# Mutating a nanobody against a Solirubrobacterales PIN family toxin

The target is a putative toxin-antitoxin system toxin component, PIN family, from a Solirubrobacterales bacterium.

Target sequence, possibly one domain of the protein: MTLRALCDTNVLVSAFIAGGPPSRVIESSIEGRVELVLADPVLGELERVLNLKLGFEPERVRNITALLINISVAQIGAPTQPVEAITGDLDDDVVLACGVNAGVHVIVSGDRRHMLPVREHSGIRIISPQALLAELLGEQ

Starting nanobody, numbered sequentially rather than by an antibody scheme: EVKLVESGGGLVQPGGSLRLSCAASGSGSNLDLMGWYRQTPGKQRDLVADIDTDGSTRYGDSVKGRFTISRDNTKNTVYLQMNSLKPEDTAVYYCYGQGEFNLEYWGQGTQVTVSS

Modelled complex:
């Protein structure tokens, strides 16, 4: 069984501006070792961050988002129902809701302050990029 | 790029104390979260302690009450005061930082050995 994973915005940003575990998660998705699910709210925030905060040209932003969509196995829209207050942050709660609606196994986040402490929500584990990579290599 | 440089490791007797320091330098070195992890051979890195810019702290269960983390935001430096050291505290201690976009930074590690 191949894990279905939804990455939060910062994991996706980190994958394209730095090396390390976030970029290796994207590589694992390209290789088919993990199934990437994309959420529209995350893609929208990614576009804003890349363009407005990091100064990427619109063409480059479009190329990054097109790549992500092309390698993903599913794309999920914003929640249509009220979102549960779990993390104390509305944007993080929206990400959790997208994961539930898409039926993912894991949500991948590097947020040690708010997302990672949740540990699990509705059967979905909240784990770091490093923890996901360790699972893809298997338990020894 | 952010660089983390540890100091203060070494050999100490059981019951002794050490103080570790880690300074962040470079572009973006004003980190949101700073702290310490430790690793023994054959095991994963475990949280020892971390501290936010607002002073909020977390400690691993095995060090609570014995170790104290603090930070100087003006120097981008984190400190770990380790008291009542036990042989089980022997490990490589890694400075850890998390910045913008949850980008993670690790130091090279410093050996702490607690032995009679």
């Amino acid at each position: 069984m191949t894990l279905r994973a939804l990455c939060d915005t910062n994991v996706l940003v980190s994958a394209f501006i730095a090396g390390g575990p976030p970029s290796r998660v994207i590589e694992s998705s390209i290789e088919g070792r993990v199934e990437l699910v994309l959420a529209d709210p995350v893609l929208g925030e990614l576009e804003r961050v890349l363009n407005l905060k990091l100064g990427f040209e619109p063409e480059r932003v479009r190329n990054i988002t097109a790549l992500l969509i092309n390698i993903s196995v599913a794309q999920i829209g914003a929640p249509t129902q009220p979102v549960e207050a779990i993390t104390g942050d509305l944007d993080d709660d929206v990400v959790l809701a997208c994961g539930v609606n898409a039926g993912v196994h894991v949500i991948v986040s590097g947020d040690r302050r708010h997302m990672l402490p949740v540990r699990e929500h509705s059967g979905i584990r909240i784990i770091s990029p490093q923890a996901l990579l360790a699972e893809l290599l298997g338990e020894q | 790029e952010v660089k983390l440089v540890e100091s203060g490791g070494g050999l100490v007797q059981p019951g002794g104390s050490l103080r570790l320091s880690c300074a962040a330098s470079g572009s973006g070195s004003n980190l949101d979260l700073m702290g310490w992890y430790r690793q023994t051979p054959g095991k994963q890195r475990d949280l020892v302690a971390d501290i936010d810019t607002d002073g909020s702290t977390r400690y691993g269960d095995s060090v609570k009450g014995r170790f104290t983390i603090s930070r100087d935001n003006t120097k981008n430096t984190v400190y770990l005061q380790m008291n009542s050291l036990k042989p089980e505290d022997t490990a490589v201690y890694y400075c850890y930082g998390q910045g913008e976009f949850n980008l993670e930074y690790w130091g090279q590690g410093t050996q702490v050995t607690v032995s009679s």

All structures and outcomes here are computed, not measured, and real binding may differ.

## F to L at position 101

The binder's F101, in CDR3, rests against the target's helical residues N10, V13, I17, V49, K53 and L54, and its backbone hydrogen-bonds to target S14. When L is modeled here, the complex is destabilized relative to the parent, the best design so far. The mutant cannot be placed reliably on the target. Leucine is hydrophobic too, but probably too small to fill this largely nonpolar patch.

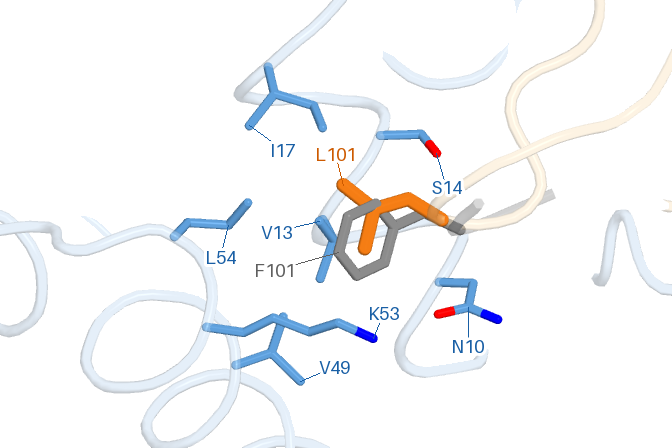
F to L at position 101, overlaid on the parent's pose, with the old side chain gray, the new one orange, and target residues including V13, I17, V49 and L54 blue. In every panel, a dashed line is a polar contact in that particular model; the description keeps to bonds found in a majority of the models.

## G to A at position 99

The binder's G99, also in CDR3, has no lasting contact with the target. The alanine mutant is predicted to bind more tightly and becomes the parent. A99 makes no lasting contact either, so contacts do not explain the gain. Alanine allows fewer backbone conformations than glycine and may steady the loop.

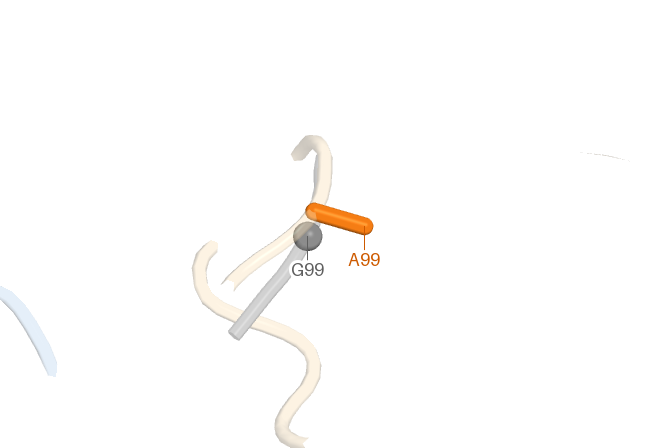
G to A at position 99, with no target residue near enough to draw.

## F to W at position 101

The binder's F101 still fills the patch around target V13, I17, V49 and L54. If W is introduced, binding is expected to weaken, so F stays. W101 keeps those contacts and the backbone bond to S14 but loses target N10 and K53, and the binder's E100 loses its salt bridge to K53. With both a smaller and a larger side chain faring worse, the site seems sized for phenylalanine.

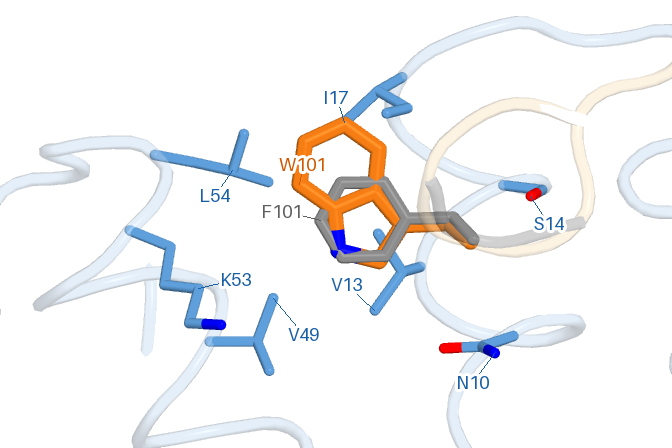
F to W at position 101, among target N10, V13, S14, I17, V49, K53 and L54.

## L to A at position 33

The binder's L33, in CDR1, lies against target R113. With A here, the binder is predicted to grip less well, and the parent stands. A33 only grazes R113. Arginine has a hydrocarbon stretch below its charged tip, which leucine can probably cover and a methyl group cannot.

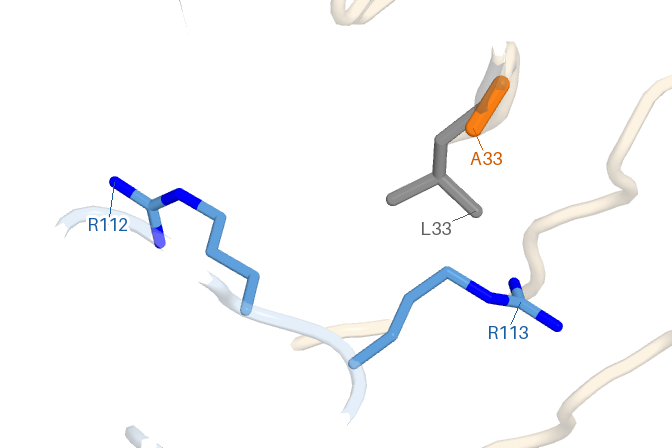
L to A at position 33, beside target R112 and R113.

## L to F at position 103

The binder's L103, in CDR3, leans on target S14. Predicted affinity after mutation to F turns out about the same, so the parent is kept. F103 touches S14 and also reaches target I17 and A18. Touching more residues need not help, perhaps because accommodating the ring costs as much as it returns.

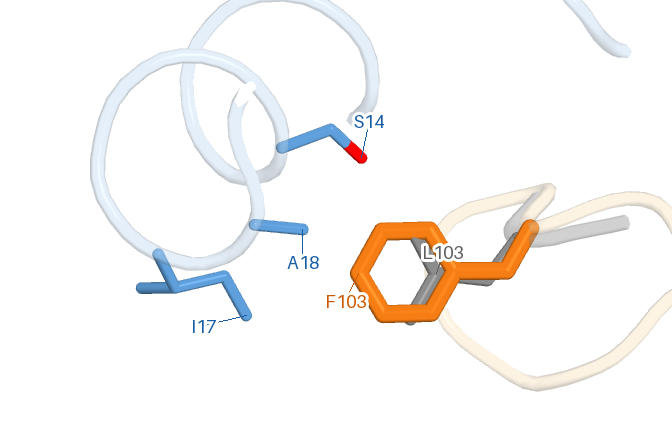
L to F at position 103, with target S14, I17 and A18.

## D to G at position 50 and E to A at position 104

The binder's D50, in CDR2, forms a salt bridge with target R113, and its E104, in CDR3, forms one with target R112. The computed verdict on this double mutant is a severely impaired binder, and neither mutation is kept. No dependable binding position emerges. Stripping the acidic partners from neighboring arginines is the likely cause, though this mutant cannot divide the blame.

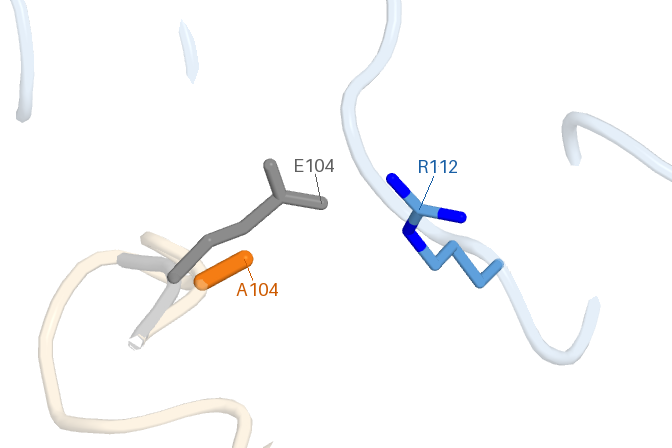
E to A at position 104, overlaid on the parent's pose beside target R112.

## S to R at position 56 and L to I at position 103

The binder's S56, in CDR2, only brushes target R113, while its L103 contacts target S14. When both mutations are modeled, the complex is stabilized, and this mutant becomes the parent. R56 makes a backbone hydrogen bond to R113, and I103 trades S14 for target I17 and A18, nonpolar neighbors that suit isoleucine. Either change could be responsible, since neither is tested alone.

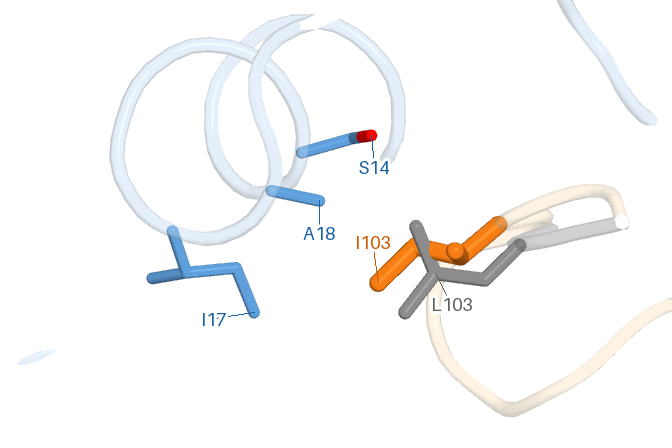
L to I at position 103, with target S14, I17 and A18.

## I to M at position 51

The binder's I51, in CDR2, makes only glancing contact with target R113. The methionine mutant is predicted to bind more loosely than the parent and is set aside. M51 has no persistent target contact. The binder's N102 gains a hydrogen bond to the backbone of target D111, but its framework Y37 no longer rests on target R112, and its R56 loses the bond to R113. Isoleucine may help hold neighboring residues in position.

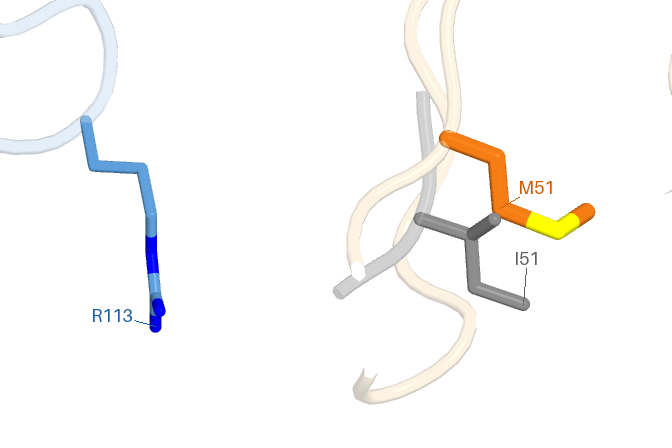
I to M at position 51, near target R113.

## Y to M at position 96

The binder's Y96, at the base of CDR3, lies against target R112 and hydrogen-bonds to it. If M is introduced, binding is expected to improve, making this mutant the parent. M96 hardly reaches R112, but the binder's Q98 now settles against that arginine. The binder's N102 gains a hydrogen bond to the backbone of target D111, while giving up its packing against target N10. Removing the ring may let CDR3 seat better, outweighing the lost direct contact.

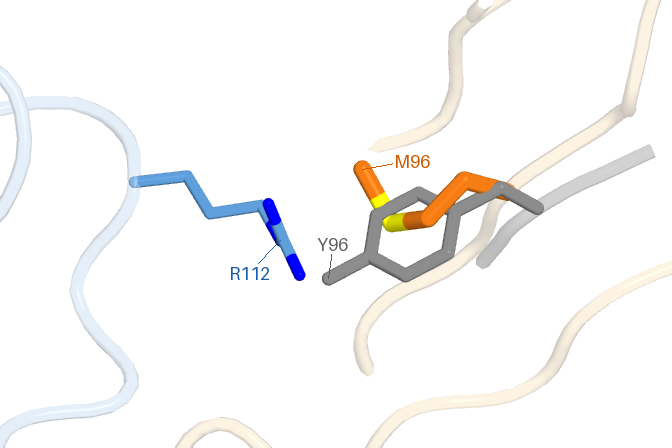
Y to M at position 96, beside target R112.

## E to F at position 104

The binder's E104 pairs its negative charge with target R112. With F here, the predicted grip is far worse, so E stays. The mutant has no trustworthy placement on the target. Aromatic rings can stack against arginine, but that apparently cannot replace this salt bridge.

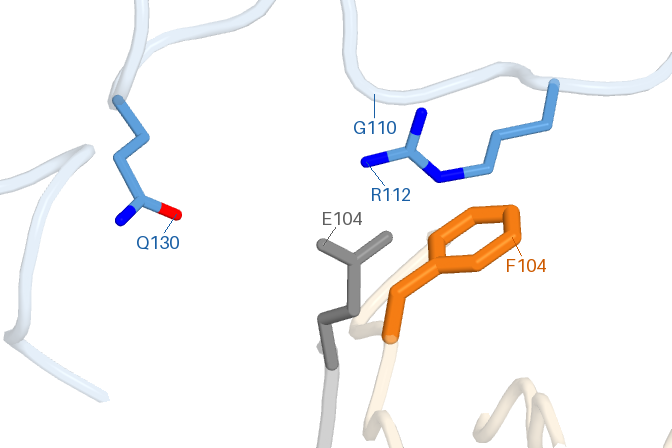
E to F at position 104, with target G110, R112 and Q130.

## E to S at position 100 and I to S at position 103

In the binder's CDR3, E100 forms a salt bridge with target K53, and I103 sits against target I17 and A18. Predicted affinity with both serines turns out lower, and the parent is retained. S100 holds no contact, S103 merely skims target S14 and A18, and the binder's N102 loses its hydrogen bonds to target N10 and the D111 backbone. The lost charge, the lost nonpolar bulk or both could be responsible.

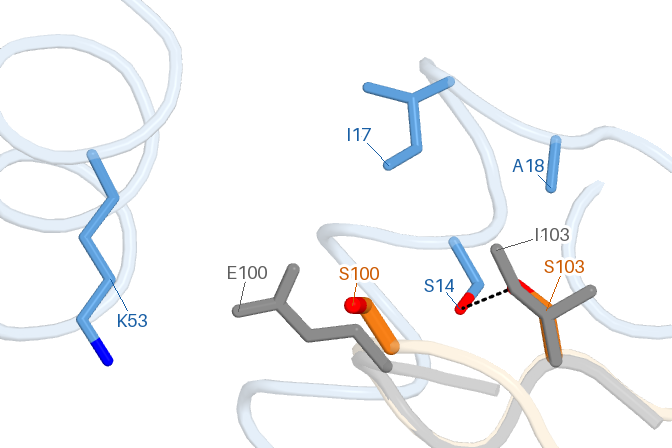
E to S at position 100 and I to S at position 103, with target S14, I17, A18 and K53.

## S to A at position 29

The binder's S29, in CDR1, has no sustained contact with the target. The computed verdict on the alanine mutant is a roughly equivalent binder, leaving the parent in place. A29 is also out of contact, so the hydroxyl probably matters little to the interface.

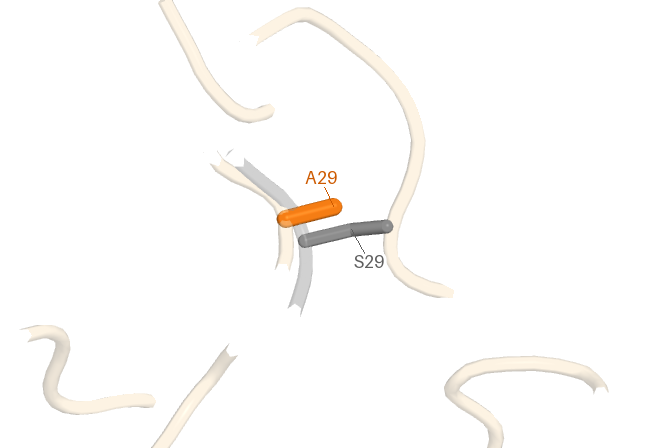
S to A at position 29, with no target residue close enough to show.

## E to S at position 104

The binder's E104 supplies the salt bridge to target R112. When S is modeled here, the complex is greatly destabilized, and the mutation is dropped. S104 scarcely meets R112, and the binder's N102 loses its hydrogen bonds to target N10 and the D111 backbone. Serine is polar but short and uncharged, and the losses at N102 suggest that the salt bridge also anchors the surrounding loop.

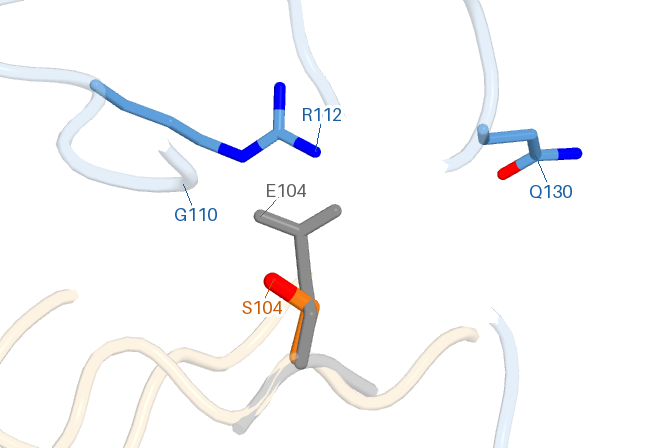
E to S at position 104, with target G110, R112 and Q130.

## L to Q at position 33

The binder's L33 provides a nonpolar surface for target R113. The glutamine mutant is predicted to be a looser binder, so L remains. Q33 still lies against R113 and adds a hydrogen bond to it. Elsewhere in the binder, however, D52 loses its salt bridge to R113, Q98 its packing against target R112, and N102 its hydrogen bond to target N10. Glutamine may compete with D52 for the arginine. Taken with the alanine mutant, this suggests the position needs both bulk and nonpolar character.

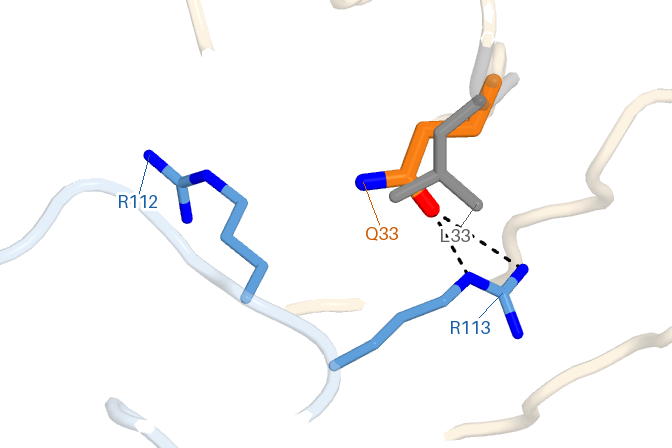
L to Q at position 33, beside target R112 and R113.

## E to R at position 104

The binder's E104 offsets the positive charge of target R112. If R is introduced, binding is expected to weaken sharply, and the parent is unchanged. No convincing bound arrangement is found. Like charges probably repel, but the neutral replacements also fare much worse than glutamate, so the common problem appears to be the missing acid.

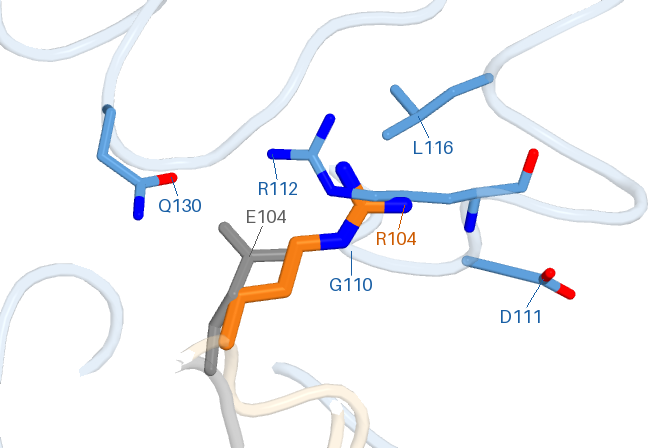
E to R at position 104, overlaid on the parent's pose near target G110, D111, R112, L116 and Q130.

## D to N at position 50

The binder's D50 is salt-bridged to target R113. With N here, the binder is predicted to grip less well, so D is kept. N50 loses the bridge and only grazes target R112, and the binder's R56 loses its backbone bond to R113. The binder's R58 shifts its hydrogen bond from the backbone of R112 to that of R113, reaches target P117, and no longer holds its charge close to that of R113. Asparagine is nearly aspartate's shape, so the negative charge is probably what matters.

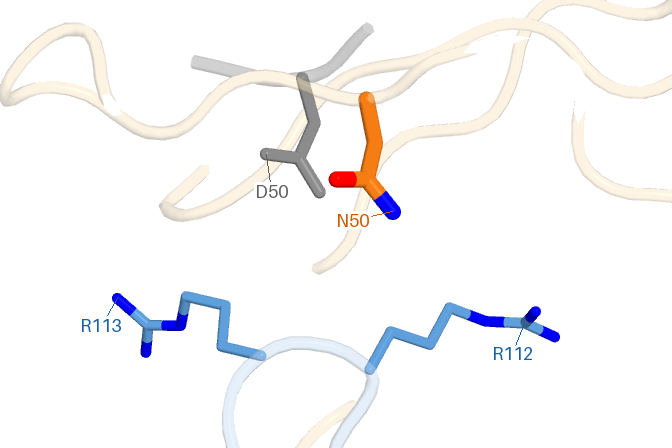
D to N at position 50, beside target R112 and R113.

## The best design and what the target wants

The best design carries S to R at position 56, Y to M at position 96, G to A at position 99 and L to I at position 103. It is predicted to bind far better than the starting nanobody, with a confidently modeled interface.

Its sequence: EVKLVESGGGLVQPGGSLRLSCAASGSGSNLDLMGWYRQTPGKQRDLVADIDTDGRTRYGDSVKGRFTISRDNTKNTVYLQMNSLKPEDTAVYYCMGQAEFNIEYWGQGTQVTVSS

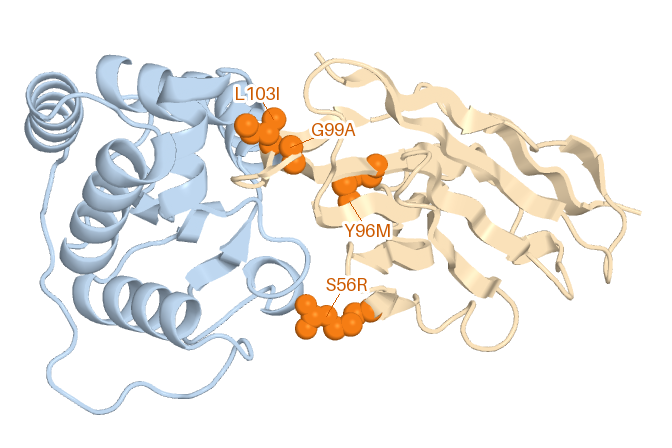
The whole final complex, with the target pale blue, the binder pale orange, and side chains that differ from the start as orange spheres.

The predictions favor a binder that meets the target's loop arginines, R112 and R113, with acids. The binder's E104 pairs with R112, and every replacement tried is heavily penalized. Its D50 and D52 pair with R113, while L33 covers that side chain. The binder's Y37, R56, R58, Q98 and N102 add packing or hydrogen bonds along the same target loop.

On the target's helices, the predictions favor phenylalanine at binder position 101, against V13, I17, V49 and L54. A sizable nonpolar residue at binder position 103 and E100 opposite target K53 also appear useful, although their removal is tested only together. Less directly, the models prefer alanine at binder position 99, methionine at 96 and isoleucine at 51, perhaps for how they position their neighbors.

The predictions argue against removing the acids that face the arginines, resizing F101, shrinking L33 or making it polar, and adding a hydrogen bond at the expense of an existing salt bridge.